# Nanobody substitutions against a bacterial VOC family protein

The target is a bacterial protein of the VOC (vicinal oxygen chelate) family, and the sequence used here may represent one domain of it.

Target sequence: MLTISHIDHIVLTVRDIPVTLEFYARVLGMYAIQFNGKDGMKRVALTFGSQKINLHESGKEIKPSAENVIPGSVDLCLITEIELGQAMDYVRGCNVEIIDGPVERTGATGKLLSFYIRDPDLNLIEIANQI

The binding site combines a helical face (I17, P18, V19, L21, E22, A25 and R26), neighboring strands (Y31, A32, I33, Q34, K42 and V44) and the loop residues D16 and M30. The binder is a nanobody of 125 residues, numbered sequentially along its chain and not by an antibody scheme.

Starting nanobody: QVQLVESGGGSVQAGGSLRLSCAASGQTDDLLIVGWFRQAPGKEREGVAALLPEFGRTYYADSVKGRFTVSLDNAKNTVYLQMNSLKPEDTALYYCAAGLILRVGALPPGSYKYWGQGTQVTVSA

Predicted structure:
């Protein structure tokens, strides 16, 4: 029987890779890195903790790809250990609008206290504490 | 293991131009960002201009926007800073810098691991 233990990474397809890199690094504290892909082409990822998000430029997708590769179609939840009020203050200081929250949500391992923002492609980003 | 060597600094009168060069050697293929910083006497080091080599995206401090241009010659592994319409307040020690990661943004120094020794630019009134 096949068994999956965890997600290793996901791919975001974005309109402008530099714009996305700068946003996720400045607002969410992620690190952008560059690496060589299978075809010898340079690839870019956002790293955080022990995970990563690979970036593809819309219109230049690396095949095989998702069927409907649309910037702005992603909805994801990110956990922070920073107290949520302080996280919200930081995000506001970055001139990023908080579109909802703080609100309670159900997470994979228990309750979350969350707020929501949009990234440059209008993906929905939930930022949460586990409670 | 990246080495950066600046050149092209000097003295010029206000309104003049200078072109700084930064020759990069070593393992340059992995550089995500290259940039120019400056430090005037009694002031903190500030980011002036930056470029993402793979994307050609450029960034400029508001104080130099429209006057300075950063560019890259991949064949020569050389980053340039063209400085036009120079002002006395542009007087500083100019540093070339490069990094493997992008943190916080392109102009703050946190993304930069490798630094040159600097080249002096002096603009007289």
């Amino acid at each position: 029987m096949l068994t999956i233990s965890h997600i290793d990474h996901i791919v975001l397809t974005v309109r402008d890779i530099p714009v996305t890199l700068e946003f996720y690094a400045r607002v969410l504290g992620m690190y952008a890195i560059q690496f060589n892909g299978k075809d010898g082409m340079k690839r870019v990822a956002l790293t955080f903790g022990s995970q990563k998000i690979n970036l593809h430029e819309s219109g230049k997708e690396i095949k095989p790809s998702a069927e409907n590769v649309i910037p702005g179609s992603v909805d994801l939840c990110l956990i922070t250990e920073i107290e949520l009020g302080q996280a919200m203050d930081y995000v506001r200081g970055c001139n990023v609008e908080i579109i909802d929250g703080p609100v309670e949500r159900t997470g994979a391992t228990g309750k979350l206290l969350s707020f929501y923002i949009r990234d440059p492609d209008l993906n929905l980003i939930e930022i949460a504490n586990q409670i | 293991q990246v080495q950066l060597v600046e050149s092209g600094g000097g003295s010029v009168q206000a309104g003049g131009s200078l072109r700084l060069s930064c020759a990069a050697s070593g393992q340059t293929d992995d550089l995500l960002i290259v940039g120019w910083f400056r430090q005037a006497p009694g002031k903190e080091r500030e980011g002036v201009a930056a470029l993402l080599p793979e994307f050609g995206r450029t960034y400029y401090a508001d104080s130099v926007k429209g006057r300075f241009t950063v560019s890259l010659d991949n064949a020569k592994n050389t980053v340039y800073l063209q400085m036009n319409s120079l002002k006395p307040e542009d007087t500083a020690l100019y540093y070339c810098a490069a990094g493997l990661i992008l943190r916080v943004g392109a102009l703050p120094p946190g993304s930069y691991k490798y630094w040159g020794q600097g080249t002096q630019v002096t603009v007289s009134a």

In the starting complex, the nanobody's CDR1 loop lies along the target strands, CDR2 covers the area around target P18, and CDR3 reaches target L21, Y31 and A32. All structures and binding effects described here are computed predictions, not experimental measurements.

Each variant is made from, and compared with, the template, meaning the best design so far. Substitutions are always in the nanobody.

## CDR1 and the target strands

What does D29→S do in CDR1? The ranking is essentially unchanged, so the template stays. Nanobody D29 forms a hydrogen bond to target K42 through its backbone, and serine keeps that bond. A contact made by the main chain need not depend on the side chain, which probably explains why the negative charge is dispensable.

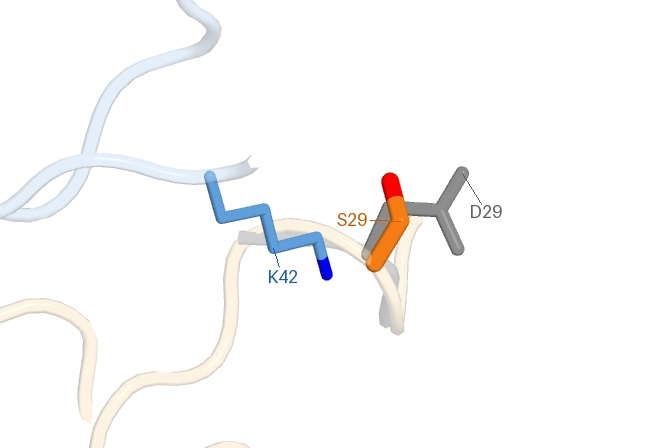
D29→S beside target K42, with the old side chain in gray, the new one in orange and target residues in blue. Only one of the repeated predictions is pictured each time, with dashes for its possible hydrogen bonds; only those that persist from model to model count as bonds in the text.

How does the neighboring substitution D30→Q fare? The predicted effect is neutral, and it is not carried forward. The aspartate only grazes target Q34 and K42, and glutamine keeps just a faint contact with Q34. Nanobody L32 also stops packing against target Q34, without evident cost. Position 30 seems to contribute little in this template.

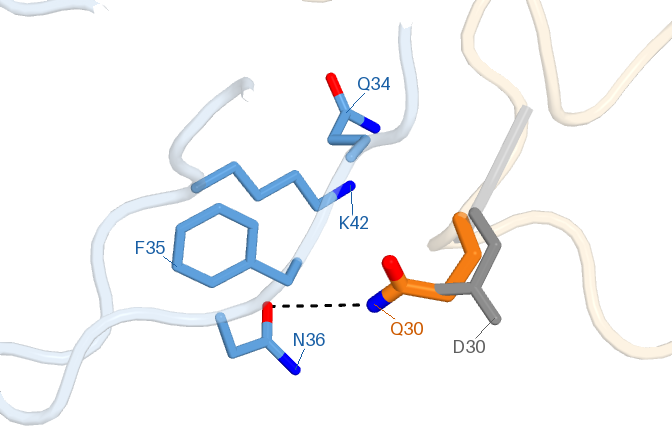
D30→Q with target Q34, F35, N36 and K42.

## CDR3 and the end of the helix

What follows from G99→A, at the base of CDR3? This variant ranks lower and is dropped. Neither residue makes a lasting contact with the target. Nanobody L32 loses its packing on target Q34, but that also happens harmlessly with D30→Q, so the contacts do not explain the result. The added methyl group may disturb the loop's shape.

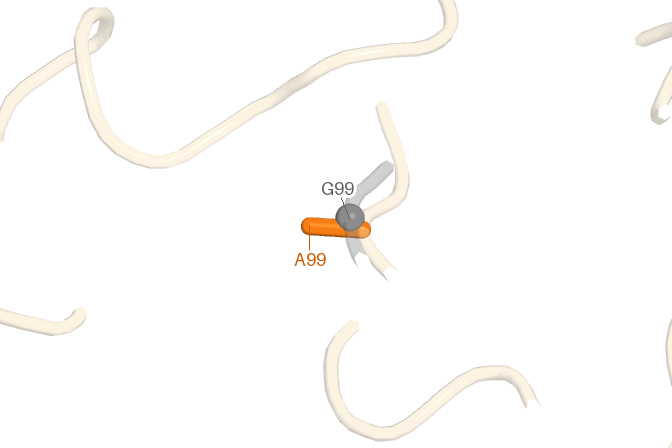
G99→A, with no target residue near enough to be drawn.

How does the calculation respond to I101→V in CDR3? It shows no real preference, and isoleucine stays. The isoleucine lightly brushes target Y31, A32 and I33, whereas the shorter valine packs against target Y31. Meanwhile, the backbone hydrogen bond from nanobody L31 to target Q34 disappears. The gain and loss may offset each other.

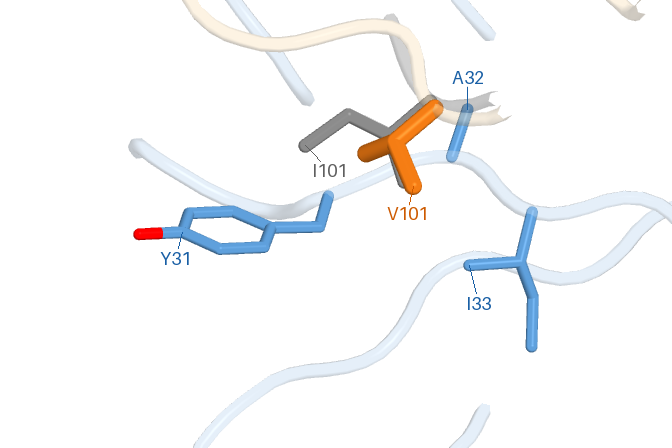
I101→V with target Y31, A32 and I33.

What happens with V104→G, farther along CDR3? The substitution is expected to enhance affinity, and this variant becomes the template. Valine makes only glancing contact with target A25 and R26, while glycine forms a main-chain hydrogen bond with the backbone of A25. Nanobody L102 also gains packing against target A25 and A32. Removing the branched side chain plausibly lets the loop settle closer to the helix.

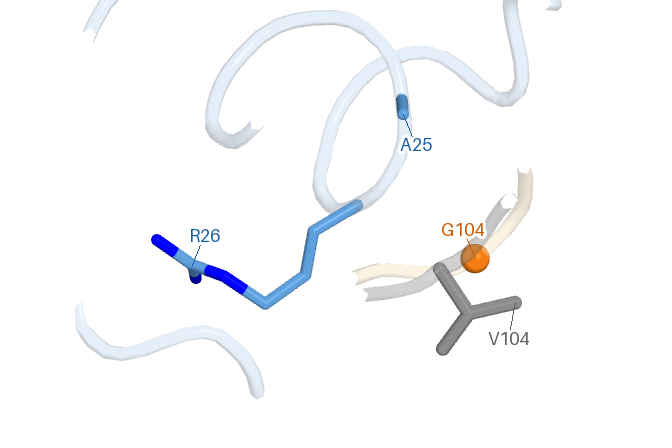
V104→G with target A25 and R26.

## Around the helix and target K42

What is the effect of Y59→R in CDR2? The variant ranks about level with the template and is set aside. Tyrosine hydrogen-bonds to the backbone of target P18 and packs against target E22. Arginine trades these contacts for a salt bridge with E22, and the bond between nanobody G104 and target A25 is lost. Pairing opposite charges brings no net gain here, perhaps because it only replaces what is given up.

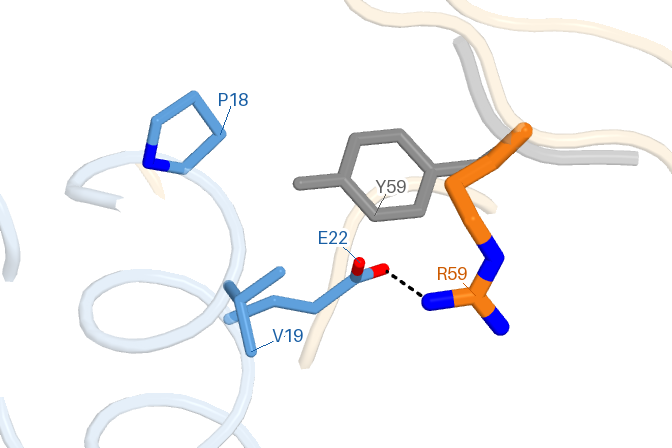
Y59→R with target P18, V19 and E22.

What about E54→S, also in CDR2? Predicted affinity holds steady, and the template is unchanged. Glutamate packs against target K42, whereas the small serine hydrogen-bonds to target Q34. Although glutamate beside lysine looks like a natural charge pair, the modelled contact is one of packing, and it appears to be replaceable.

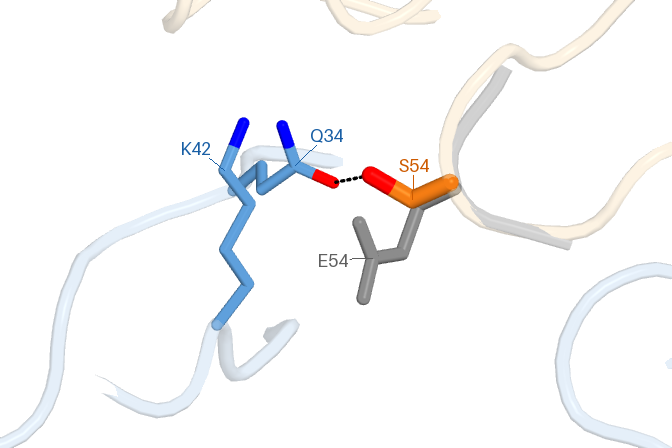
E54→S with target Q34 and K42.

How does L31→Y/R103→L/G104→Y, spanning CDR1 and CDR3, compare? It is disfavored by the calculation and is not kept. Nanobody position 31 retains its backbone bond to target Q34. Leucine at 103 still packs against target Y31 but cannot make arginine's hydrogen bond to it. Tyrosine at 104 rests on target A25 and R26 in place of glycine's backbone bond.

Elsewhere, nanobody R57 switches its salt bridge from target D16 to E22, nanobody Y59 hydrogen-bonds to target E22, and nanobody D30 bonds to target N36. Nanobody L102 loses its packing on target A25 and A32. Bulk at 104 may push the loop away, although no substitution is tested separately.

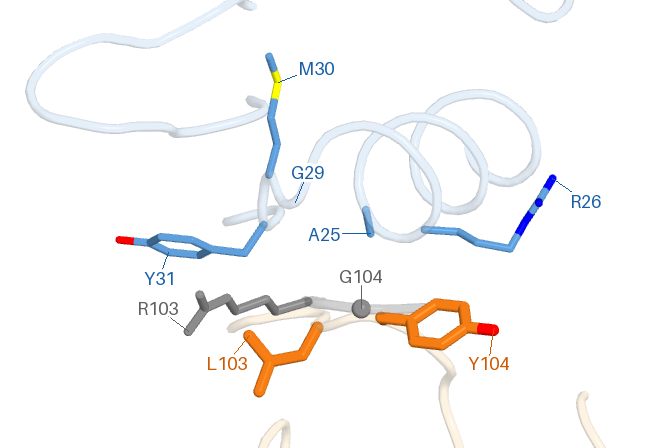
G104→Y and R103→L with target A25, R26, G29, M30 and Y31.

What does Y59→W do in CDR2? The predicted effect is positive, and tryptophan joins G104 in the template. Tyrosine's hydrogen bond to the backbone of target P18 gives way to packing on P18, while packing on target E22 continues. The broad indole ring probably suits the proline ring and the nonpolar stem of the glutamate. At this position, a larger aromatic surface achieves what arginine's salt bridge does not.

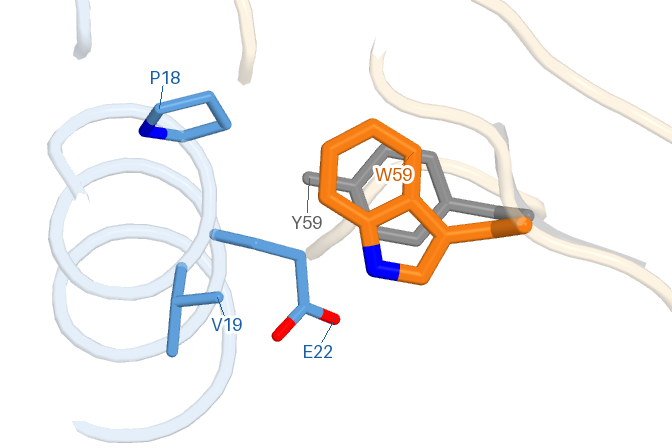
Y59→W with target P18, V19 and E22.

## Where the loops meet the strands and helix

How does L100→I in CDR3 affect the ranking? It makes no appreciable difference, so leucine remains. The leucine has only marginal contact with target A32, and isoleucine has no persistent contact with the target. Moving the branch point of a side chain this peripheral apparently matters little.

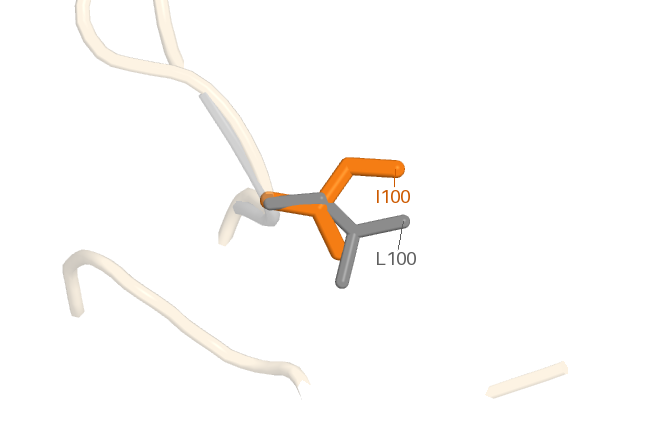
L100→I, with no target residue within drawing distance.

What comes of I101→V/L102→T/G104→L in CDR3? The variant ranks far lower and is discarded. In the template, nanobody I101 packs against target Y31, and G104 bonds to the backbone of target A25. Nanobody L102 lies against target L21, E22, A25 and A32 and shares a backbone hydrogen bond with A32.

The variant has no reliably predicted binding arrangement, so its contacts cannot be described. Since I101→V was tolerated earlier, suspicion falls on the smaller, polar residue at 102 and the added bulk at 104, but their effects cannot be separated.

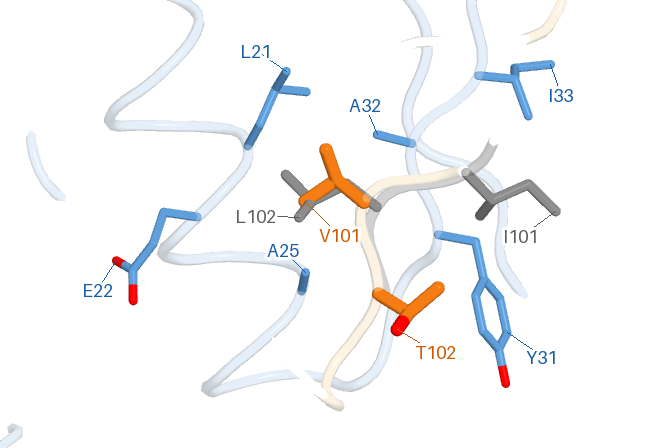
L102→T and I101→V with target L21, E22, A25, Y31, A32 and I33.

What does L32→F bring to CDR1? The calculation rates it about the same as the template, and it is not adopted here. Leucine packs against target A32, I33 and Q34. Phenylalanine keeps those contacts and extends to target L21 and V44. The ring fits this largely nonpolar patch, yet touching more of the target does not by itself raise the ranking.

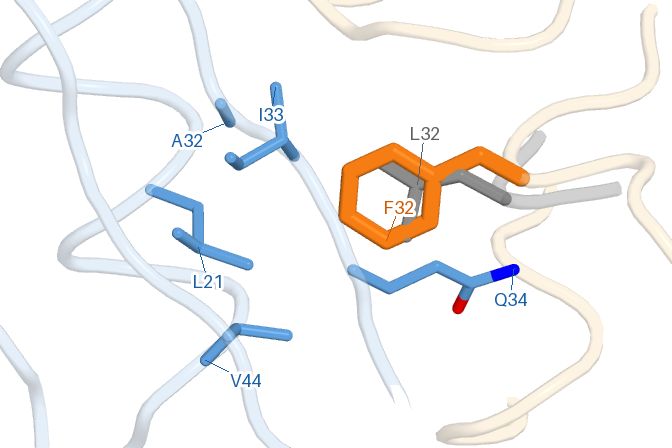
L32→F with target L21, A32, I33, Q34 and V44.

How does I101→V behave now that the template contains G104 and W59? The predicted effect is again negligible, and isoleucine is retained. Here isoleucine packs against target Y31, while valine packs against both Y31 and I33 of the target. Either branched hydrophobic side chain seems adequate for this stretch of strand.

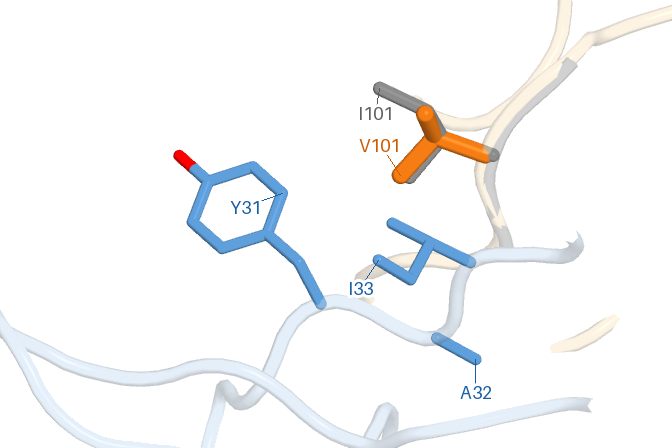
I101→V in the updated template, with target Y31, A32 and I33.

What is the result of G105→M in CDR3? It is expected to reduce affinity sharply, and glycine stays. Glycine only skims target E22, A25 and R26, whereas methionine packs against R26. Contacts are lost in both other loops: nanobody L32 leaves target I33, nanobody W59 leaves target P18, and nanobody R57 loses its salt bridge with target D16. This pattern suggests that fitting a long side chain beside the helix shifts the whole nanobody.

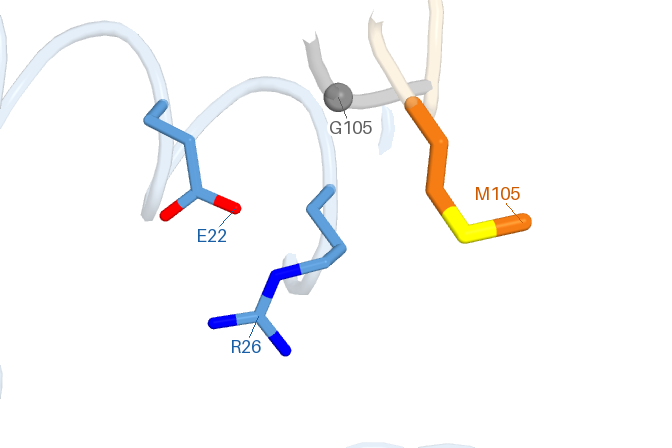
G105→M with target E22 and R26.

## The hydrophobic patch around target L21

How does L32→F/L52→F/E54→L, across CDR1 and CDR2, fare? The combination is favored by the calculation and becomes the template. Phenylalanine at 32 adds target L21 to the contacts with target A32, I33 and Q34. Phenylalanine at 52 keeps leucine's packing on target P18 and also reaches E22. Leucine at 54 packs against target K42 as glutamate did, presumably along the lysine's hydrocarbon stem.

Nearby, nanobody D30 gains a salt bridge with target K42 and a backbone hydrogen bond to target Q34. Nanobody F55 gains packing on target L21, while nanobody L102 gives up target E22. Fuller nonpolar coverage is a plausible reason for the gain. However, L32→F alone was neutral and the other substitutions are not tested singly, so the credit belongs to the set.

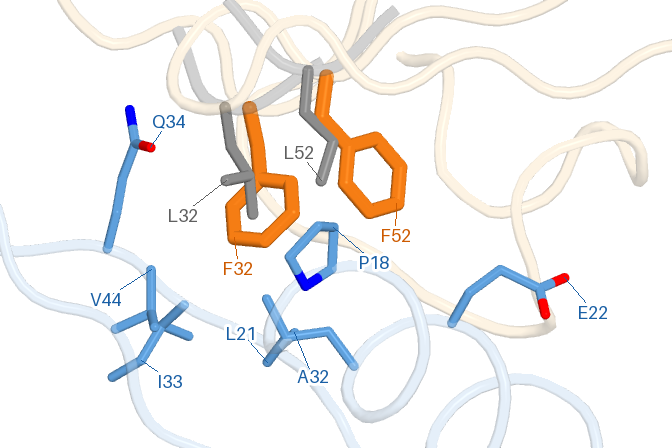
L32→F and L52→F with target P18, L21, E22, A32, I33, Q34 and V44.

What happens with L102→N in CDR3? The predicted effect is strongly negative, and the template keeps leucine. Asparagine preserves the backbone hydrogen bond with target A32 but loses leucine's packing against target L21, A25 and A32. The backbone bond from nanobody A106 to target E22 also disappears. Because the two side chains are similar in size, the likely problem is a polar amide in a nonpolar hollow.

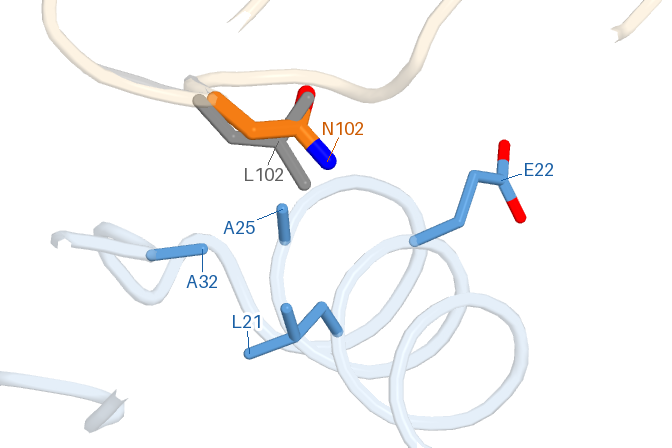
L102→N with target L21, E22, A25 and A32.

Where does L31→T/L54→N/F55→Y, in CDR1 and CDR2, place? It ranks lower and is not taken forward. Threonine at 31 loses the backbone bond to target Q34, and asparagine at 54 exchanges packing on target K42 for a hydrogen bond to Q34. Tyrosine at 55 keeps phenylalanine's contacts with target I17 and P18, but not those with L21 and V44.

Nanobody W59 picks up target V19, while nanobody F52 and A106 lose their contacts with target E22, and nanobody I101 leaves target I33. Added polarity may loosen the hydrophobic packing, though no single substitution can be blamed.

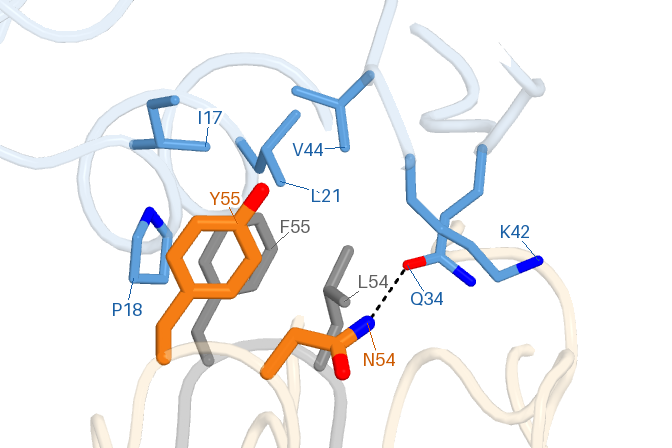
F55→Y and L54→N with target I17, P18, L21, Q34, K42 and V44.

What does D29→P/F55→L/G104→S, touching all three loops, do? It is heavily disfavored by the calculation, and the template stands. In the template, nanobody D29 bonds through its backbone to target K42, and nanobody F55 covers target I17, P18, L21 and V44. Nanobody G104 by now only brushes target A25 and R26.

No dependable complex is predicted for the variant, so explanations are tentative. Proline restricts the backbone, leucine offers less surface than phenylalanine, and serine removes some of glycine's flexibility. Any of these could contribute.

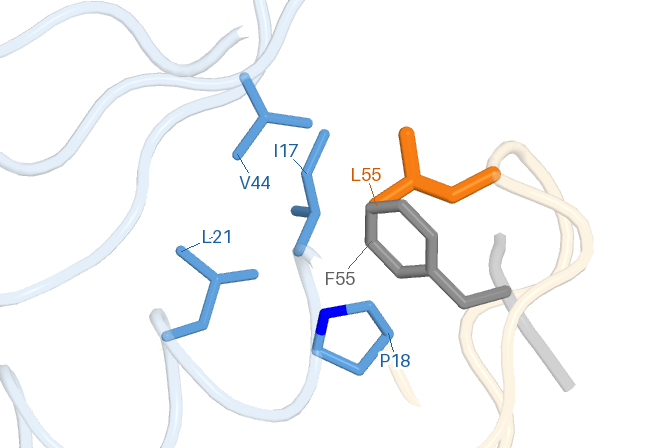
F55→L with target I17, P18, L21 and V44.

## What the predictions favor at this site

The best design overall carries L32→F/L52→F/E54→L/Y59→W/V104→G. It ranks far higher than the starting nanobody, and its interface is predicted with confidence.

Final nanobody: QVQLVESGGGSVQAGGSLRLSCAASGQTDDLFIVGWFRQAPGKEREGVAALFPLFGRTWYADSVKGRFTVSLDNAKNTVYLQMNSLKPEDTALYYCAAGLILRGGALPPGSYKYWGQGTQVTVSA

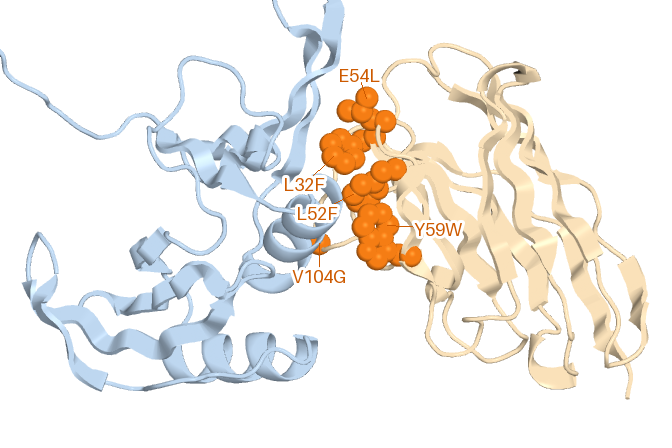
The final complex, with the target in pale blue, the nanobody in pale orange and the side chains that differ from the start as orange spheres.

The predictions favor hydrophobic coverage of the target helix and adjoining strands. Nanobody L102 has the clearest support: it packs against target L21, A25 and A32, and its backbone bond alone appears insufficient. Tryptophan is preferred at nanobody position 59, over target P18 and E22. Nanobody F32, F52 and L54 are favored as a group, and F55 looks worth keeping, although it is only ever replaced alongside other residues.

In CDR3, the predictions favor glycine at 99, 104 and 105. At 104, the benefit probably lies in having no side chain, since the bond to target A25 is absent from the final design. Nanobody positions 29, 30, 100 and 101 tolerate the single substitutions tried, and polar contacts with target D16, Q34 and K42 border the packed center.

By these predictions, the things to avoid are a polar side chain at nanobody position 102, bulk beside target A25 and R26, and trading nonpolar packing around target L21 and V44 for more polar groups.